# Designing a minibinder for a TIM barrel protein

Target, a xylose isomerase-like TIM barrel domain-containing protein from a Verrucomicrobiota bacterium: MLDEIAAPHVGYWHDMGHIQIKENLGFLDHAEWLRTIAHRTIGCHMQDVNWPGQDHQPPFLGDMKLEPLTRLLPENCQIVWELSPRLSSEEVIQSRGIWKERFGE

Starting minibinder, 75 residues: RPPAGFELETTIRLRFDDDEDAPNDVTAYVYLRDDGVALVQIVRASGSVRTYARSNLSEQQAIDYAKLLLEEARQ

Here is the predicted structure of the unmutated complex.
């Protein structure tokens, strides 16, 4: 009884890389999924993907059309960058520069 | 969750892939402020959290600092 009454909204965290890999394998349309789940989306694990499945790439330095996909996230979505520690700090800074140019951060 | 005073700042999560994922399951969260303050949280699968802070770091230096802390924690 208490569980039924106290069941709060469960937030969705979107994994940009995992879902892009599913799209690359032909299982879904990434943009359509984002539009469909947007009302539940509270956070995003941000990354880029080199085709077909090399994830944890710095945003904008991989193969994704990342800007239009990112703009489908809700306005108050928390964004956490998912990066490999093997990336050079130079690559990370290059990626962050592009991000600021496109999104104004 | 970002630390107090770091809300709306950039958050970067550094974690090795599964094929490097021996039982050592350690993650670094990097919080970067515009004024040069960097906060790094080292989080273990146990839930243990160690917090490190430095001022006067460039963004690149903050990322390098976090990478070194993560490597130390994996040893």
């Amino acid at each position: 009884m208490l569980d039924e009454i106290a069941a709060p909204h469960v937030g969705y965290w979107h994994d940009m890389g995992h879902i892009q890999i599913k799209e690359n394998l032909g299982f879904l349309d990434h943009a359509e999924w984002l539009r469909t789940i947007a009302h539940r989306t509270i956070g995003c694990h941000m990354q880029d993907v080199n085709w077909p499945g090399q994830d944890h790439q710095p945003p904008f330095l991989g193969d994704m059309k990342l800007e239009p996909l990112t703009r489908l996230l809700p306005e108050n979505c928390q964004i956490v960058w998912e990066l490999s520690p093997r990336l050079s700090s130079e690559e990370v800074i290059q990626s962050r520069g592009i991000w600021k140019e496109r999104f104004g951060e | 969750r970002p630390p107090a005073g770091f809300e709306l700042e950039t958050t970067i999560r550094l974690r090795f892939d599964d094929d490097e994922d021996a039982p050592n399951d350690v993650t670094a969260y990097v919080y970067l402020r515009d004024d040069g303050v960097a906060l790094v949280q080292i989080v273990r699968a146990s839930g243990s959290v160690r917090t490190y802070a430095r001022s006067n770091l460039s963004e690149q230096q903050a990322i390098d600092y976090a990478k070194l802390l993560l490597e130390e924690a994996r040893q």

The site comprises a target strand (Ile79 to Leu83), a loop (Ser84 to Ser88) and the following helix, which carries Ser89, Val92, Ile93 and Arg96. The binder's first strand pairs with the target strand, while its second helix meets the loop and helix. All structures and binding effects here are computed, not measured, and may be mistaken.

Each trial modifies the baseline, the best design so far, and replacements carry forward only where stated. Residues are the binder's unless marked as the target's.

## The paired strands and their surroundings

Trial 1. What do p.Arg13Pro, p.Leu14Arg, p.Phe16Leu and p.Glu20Arg do together? Arg13 makes backbone hydrogen bonds with target Trp81 and Leu83 and a salt bridge with target Glu82. Leu14 and Phe16 together cover target Leu83, Pro85 and Arg86; Glu20 has no lasting contact.

Result: They are predicted to diminish binding, and no reliable complex emerges. Proline lacks the amide hydrogen used in strand pairing, one possible cause.

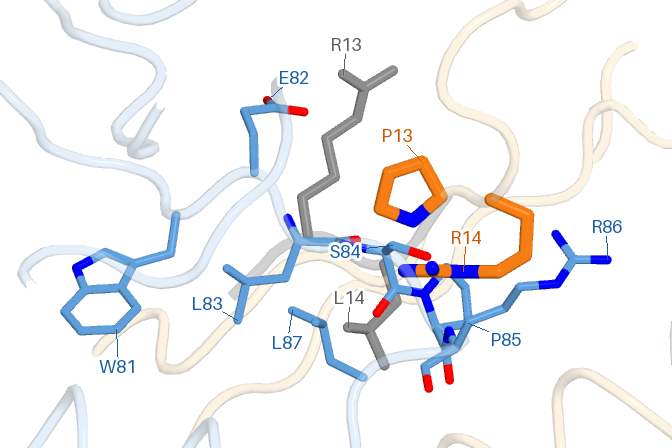
Overlay of p.Arg13Pro and p.Leu14Arg on the baseline pose near target Trp81 to Leu87, with old side chains gray, new ones orange and target residues blue. In every panel, a dashed line is a polar contact in that particular model; only those that persist from model to model count as bonds in the text.

Trial 2. What follows from p.Asp17Gln and p.Ala53Asp? Asp17 hydrogen-bonds to target His56, near the like-charged target Asp55; Ala53 lies off the interface.

Result: The pair is predicted to be harmless, about level with the baseline. Gln17 keeps the hydrogen bond, and relieving the repulsion apparently offers little.

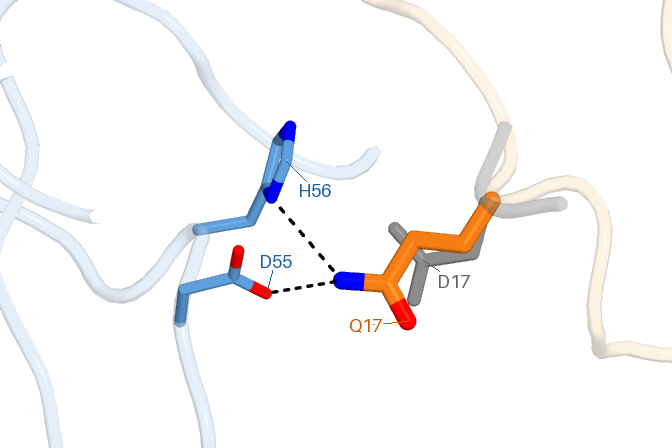
Replacement p.Asp17Gln beside target Asp55 and His56.

Trial 3. How do p.Gln60Val and p.Leu68Ala fare in the second helix? Gln60 hydrogen-bonds to target Ser89 and Glu90 and rests against target Ile93; Leu68 has no regular target partner.

Result: They are predicted to boost binding and join the baseline. Val60 meets target Ile93 without those hydrogen bonds, and Thr10 loses contact with target Arg96. A nonpolar neighbor may suit that isoleucine, though neither replacement is tested alone.

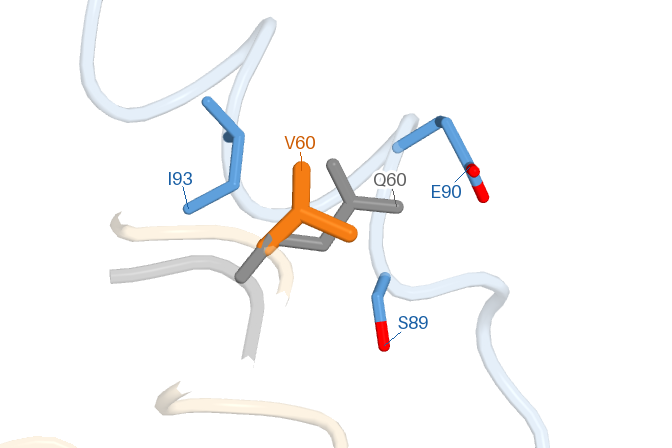
Replacement p.Gln60Val with target Ser89, Glu90 and Ile93.

Trial 4. What happens with p.Arg13Glu and p.Arg15Gly? Both arginines bond to the target strand through their backbones, and Arg13 also pairs with target Glu82.

Result: The variant is predicted to bind far more weakly and cannot be placed reliably. Glu13 may repel target Glu82, while flexible glycine may loosen the strand.

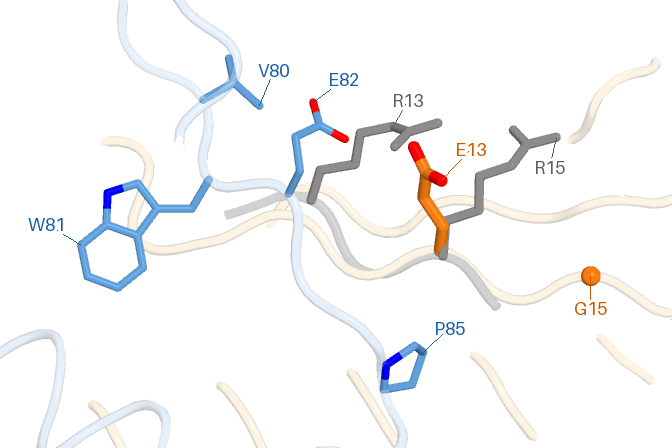
Overlay of p.Arg13Glu and p.Arg15Gly on the baseline pose near target Glu82 and Pro85.

## Around the target's strand and loop

Trial 5. What comes of p.Pro2Leu and p.Leu70Val? Pro2 grazes target Gln78, and Leu70 rests on target Pro85.

Result: The pair is inferior by the score. Leu2 reaches target Phe103, and both Val70 and Leu14 contact target Pro85. These contacts do not explain the decline.

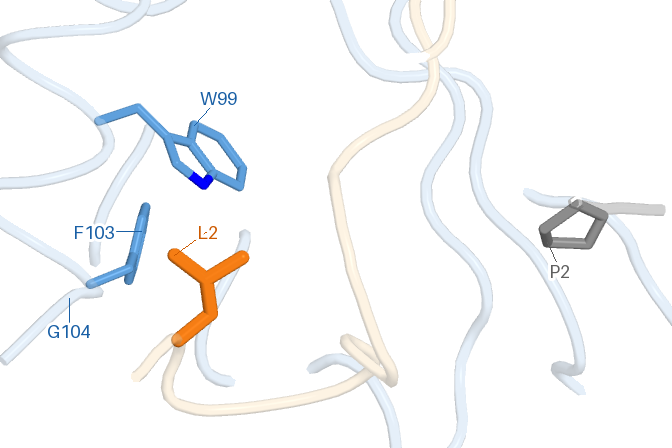
Replacement p.Pro2Leu near target Trp99 and Phe103, with the old binder laid onto the new pose.

Trial 6. How do p.Leu8Gln, p.Leu14Ile, p.Arg15Gln and p.Phe16Tyr combine? Leu8 skims target Glu105, Leu14 and Arg15 meet target Leu83, and Phe16 covers target Pro85 and Arg86.

Result: They are predicted to be very harmful, leaving the binding position uncertain. Altered shapes at positions 14 and 16 might spoil the fit.

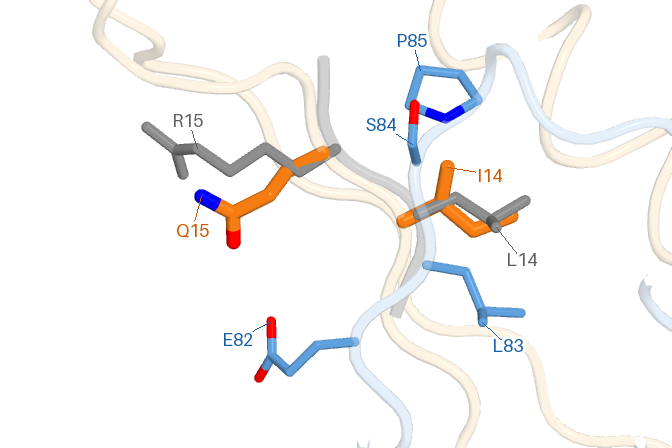
Replacements p.Arg15Gln and p.Leu14Ile beside target Glu82 to Pro85.

Trial 7. What about p.Arg13Tyr with p.Leu14Met? Arg13 forms the salt bridge to target Glu82, and Leu14 lies against target Leu83.

Result: The variant is far inferior by the score, with no dependable placement. Tyrosine cannot supply the positive charge, although methionine may share responsibility.

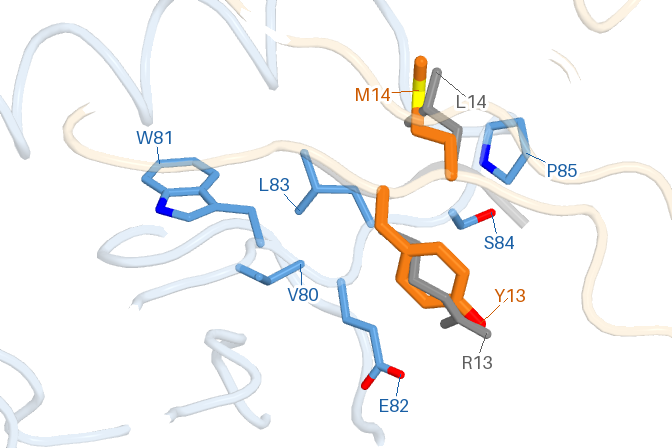
Replacements p.Arg13Tyr and p.Leu14Met along target Val80 to Pro85.

Trial 8. What is the effect of p.Asp17Gln and p.Lys67Glu? Asp17 now only brushes target His56 and Arg86; Lys67 hydrogen-bonds to target Ser89 and the backbone of target Leu87.

Result: The variant is predicted to bind more weakly, and its contacts are unclear. Glutamate cannot donate lysine's hydrogen bonds, a plausible cause.

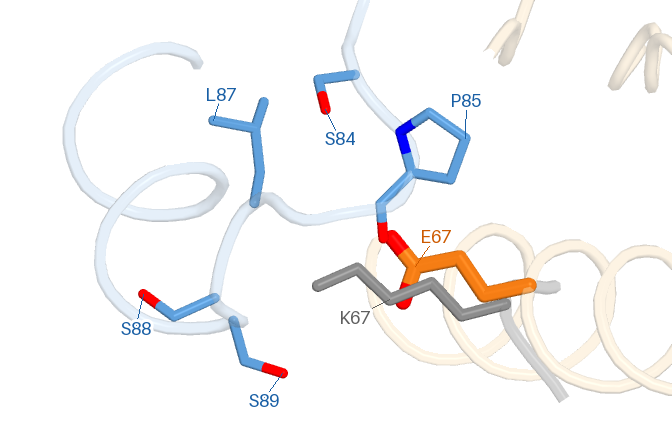
Replacement p.Lys67Glu near target Leu87 and Ser89.

Trial 9. How does binding respond to p.Leu14Ser and p.Arg15Lys? Both original residues contact target Leu83, Leu14 by packing and Arg15 through its backbone.

Result: The pair is predicted to diminish binding sharply, without a convincing complex. Small, polar serine probably gives up hydrophobic packing.

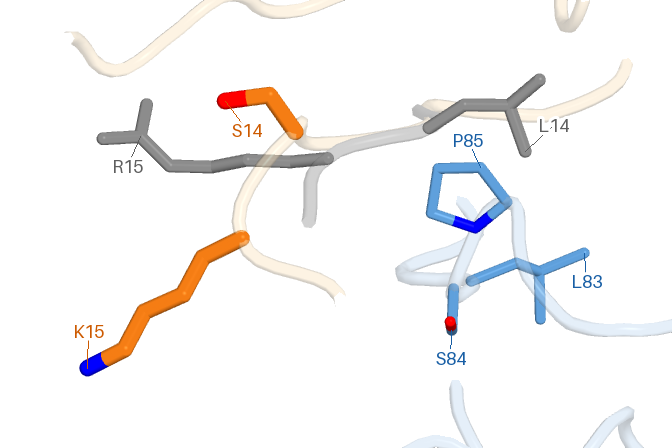
Overlay of p.Arg15Lys and p.Leu14Ser on the baseline pose near target Leu83 to Pro85.

Trial 10. What do p.Arg13Ile and p.Leu70Pro bring? Arg13 pairs with target Glu82, and Leu70 touches target Pro85.

Result: They are predicted to be very harmful, and the interface is unresolved. Isoleucine cannot form a salt bridge, and proline may distort the second helix.

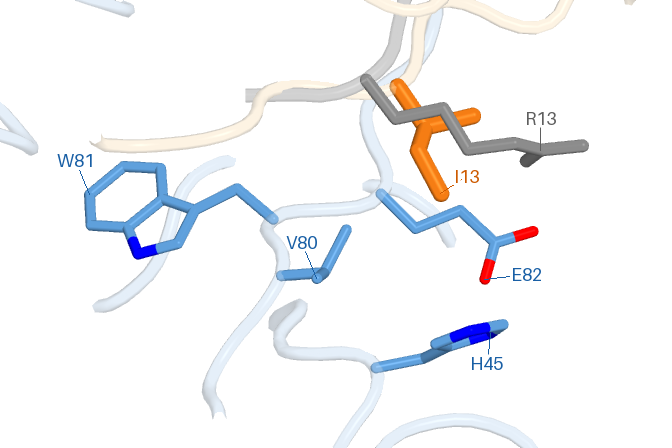
Replacement p.Arg13Ile with target Val80, Trp81 and Glu82.

Trial 11. How do p.Ile12Met and p.Leu14Phe perform? Ile12 sits against target Trp81 and Leu83; Leu14 also touches the latter.

Result: The pair is inferior by the score. Met12 additionally reaches target Arg96 and Phe14 target Pro85, but Arg13 stops packing against target Glu82. The new side chains may unsettle the strand's fit despite their extra contacts.

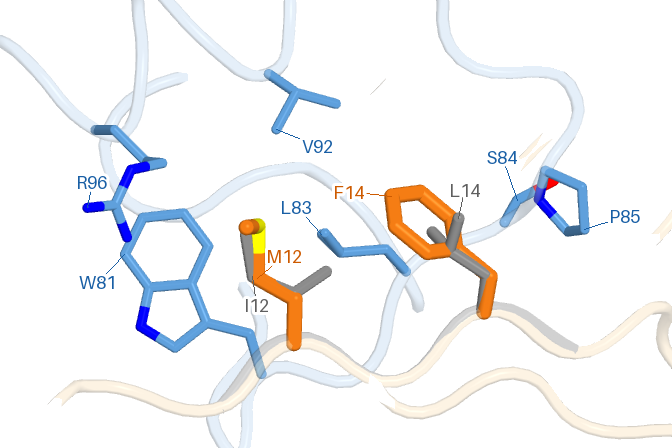
Replacements p.Ile12Met and p.Leu14Phe among target Trp81, Leu83, Pro85 and Arg96.

## The facing helices and the binder's loops

Trial 12. What follows from p.Gly5Ala and p.Ile63Leu? Gly5 has no lasting target contact, while Ile63 lies against target Ser89 and Val92.

Result: The variant is predicted to bind far more tightly and becomes the baseline. Leu63 adds target Ile93, Thr10 regains target Arg96 and Leu14 regains target Pro85, although Arg15 loses its backbone bond. Leucine may fit better, and both replacements favor helices, so either could contribute.

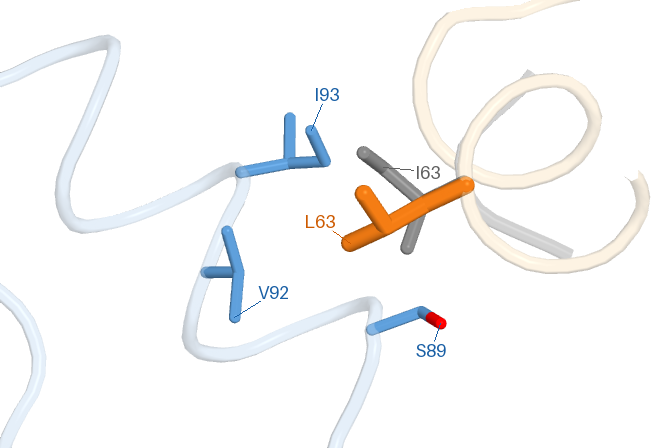
Replacement p.Ile63Leu against target Ser89, Val92 and Ile93.

Trial 13. What happens with p.Glu7Ser, p.Phe16Asp, p.Leu63His and p.Lys67Val? Glu7 grazes target Arg96 and Gly104, Phe16 covers the target loop, Leu63 meets the target helix, and Lys67 bonds to target Leu87 and Ser89.

Result: They are predicted to diminish binding greatly, with no trustworthy arrangement. Losing hydrophobic packing and lysine's hydrogen bonds together is a likely reason.

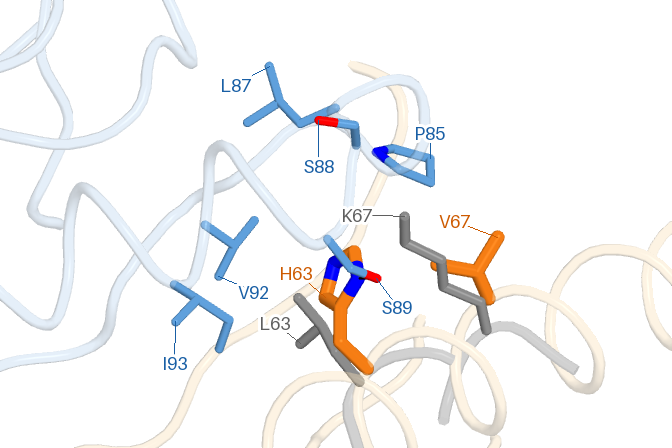
Replacements p.Leu63His and p.Lys67Val near target Leu87, Ser89, Val92 and Ile93.

Trial 14. What do p.Asp17Gln and p.Arg54Ala do? Neither loop residue consistently touches the target in this baseline.

Result: The variant is far inferior by the score and has no reliable placement. Direct contacts offer no explanation.

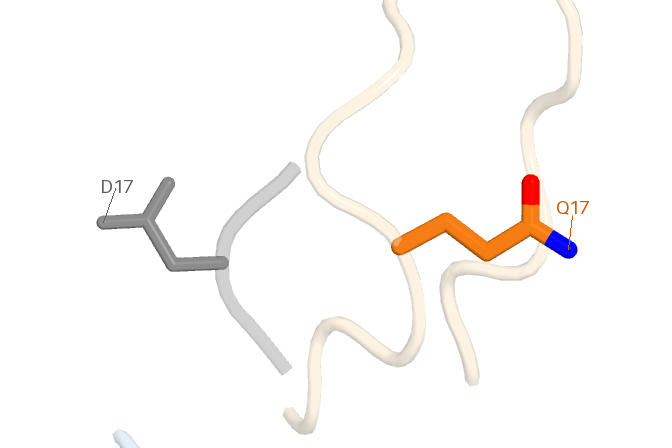
Overlay of p.Asp17Gln on the baseline pose, with no target residue close enough to draw.

Trial 15. What do p.Asp17Gln, p.Ala22Asp, p.Ala53Asp and p.Arg54Ala do? None of the original residues consistently touches the target.

Result: The set is superior by the score, and all four enter the baseline. The new residues also lack stable target contacts. Only the two aspartates distinguish this from trial 14, so they may act indirectly, through charge or fold.

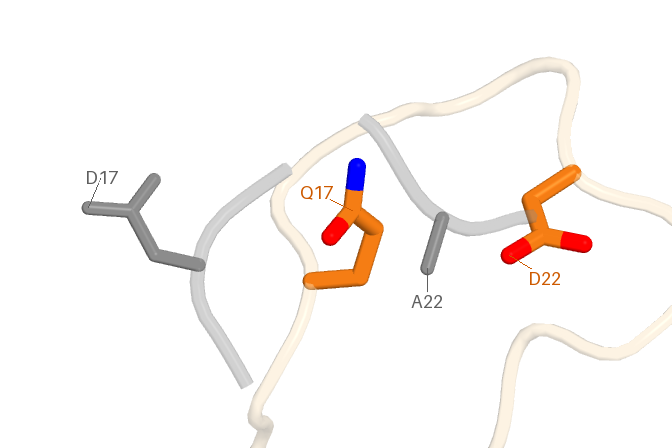
Replacements p.Asp17Gln and p.Ala22Asp, with no target residue close enough to draw.

Trial 16. How do p.Thr11Tyr and p.Glu59Phe fare? Thr11 touches target Val80 and backbone-pairs with target Trp81; Glu59 touches target Ile93 and forms a salt bridge with target Arg96.

Result: They are predicted to be very harmful. Tyr11 keeps its partners, Phe59 meets target Val92, Ile93 and Arg96, and Arg15 recovers its backbone bond. However, the binder shifts and Thr10 leaves target Trp81 and Arg96. Losing polar bonds to that arginine may outweigh the gains.

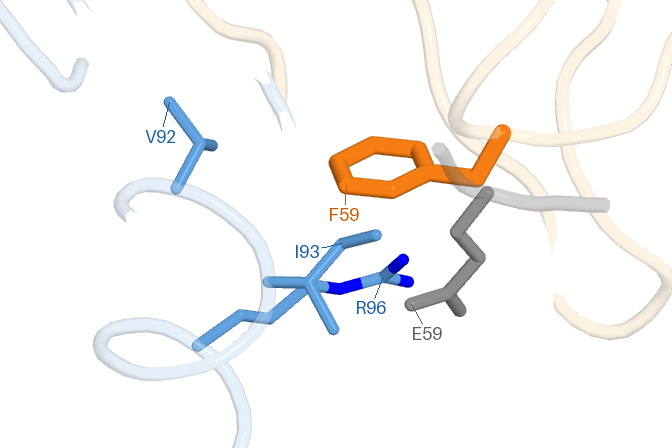
Replacement p.Glu59Phe beside target Val92, Ile93 and Arg96.

## The binder's sheet and amino terminus

Trial 17. What comes of p.Arg13Thr and p.Tyr29Glu? Arg13 engages target Trp81, Glu82 and Leu83, while Tyr29 skims target Val80.

Result: The variant is predicted to bind far more weakly, in a shifted position. Thr13 still contacts target Trp81 and Glu82, and Glu29 has no stable partner. Losing the salt bridge and the backbone bond to target Leu83 probably contributes.

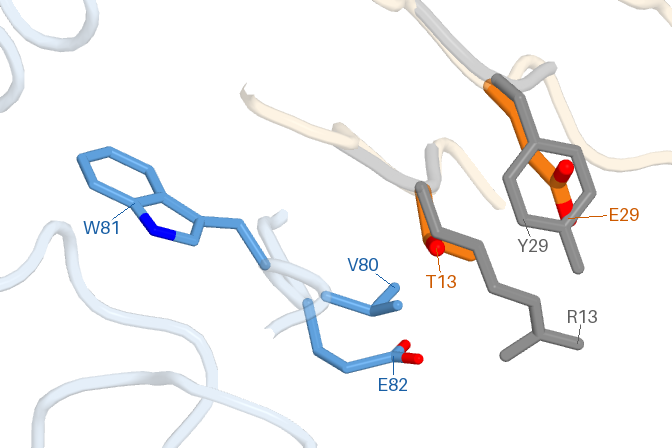
Replacements p.Arg13Thr and p.Tyr29Glu near target Val80, Trp81 and Glu82.

Trial 18. What about p.Arg1Lys with p.Leu63Arg? Arg1 brushes target Arg71, and Leu63 nestles against target Ser89, Val92 and Ile93.

Result: The pair is far inferior by the score, and its docking is uncertain. A charge on that largely nonpolar patch seems a likelier cause than the conservative terminal replacement.

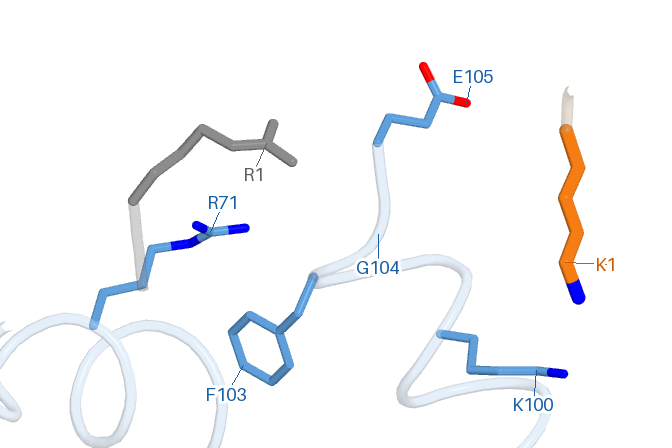
Overlay of p.Arg1Lys on the baseline pose near target Arg71 and Phe103.

Trial 19. How do p.Pro2Arg and p.Phe6Tyr perform? Pro2 lightly touches target Arg71 and Phe103, and Phe6 rests on target Ile79.

Result: They are predicted to be harmless but bring no clear gain, so the baseline stays. Arg2 grazes target Glu105 and Tyr6 still meets target Ile79, suggesting that either aromatic ring serves.

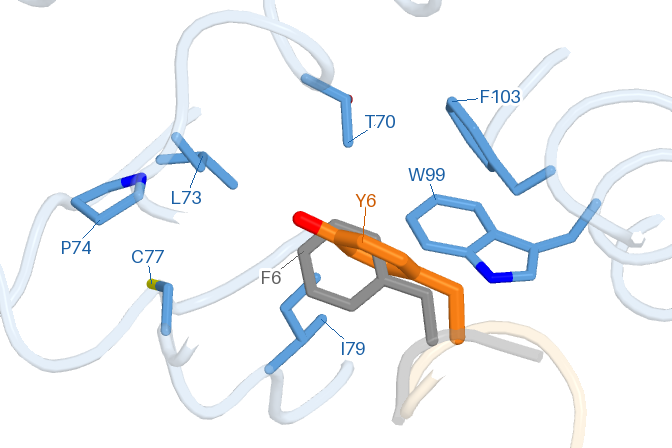
Replacement p.Phe6Tyr among target Ile79, Trp99 and Phe103.

## What this target wants from a binder

The best design comes from trial 15 and carries p.Gly5Ala, p.Asp17Gln, p.Ala22Asp, p.Ala53Asp, p.Arg54Ala, p.Gln60Val, p.Ile63Leu and p.Leu68Ala. It is predicted to bind far more tightly than the start, through a confidently modelled interface.

Final sequence: RPPAAFELETTIRLRFQDDEDDPNDVTAYVYLRDDGVALVQIVRASGSVRTYDASNLSEVQALDYAKALLEEARQ

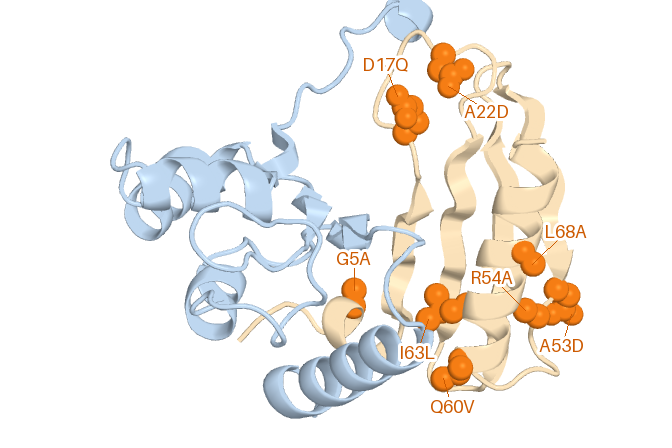
The final complex, with the target pale blue, the binder pale orange and side chains that differ from the start as orange spheres.

The predictions favor a binder strand paired with target Trp81 and Leu83, with positive Arg13 facing target Glu82. They favor hydrophobic Ile12, Leu14, Phe16 and Leu70 over target Trp81, Leu83 and Pro85, and accept either tested aromatic at position 6.

Along the target helix, they favor nonpolar Val60 and Leu63, hydrogen bonding from Lys67, and polar Thr10 and acidic Glu59 at target Arg96. In the final model, Asp34 also forms salt bridges with target Arg96 and Lys100, though no trial tests it.

They disfavor variants that replace Arg13 or Leu14, put histidine or arginine at 63, lose Glu59 or Lys67, or introduce proline into the contacting strand or helix. Because every trial combines replacements, these individual preferences remain inferences.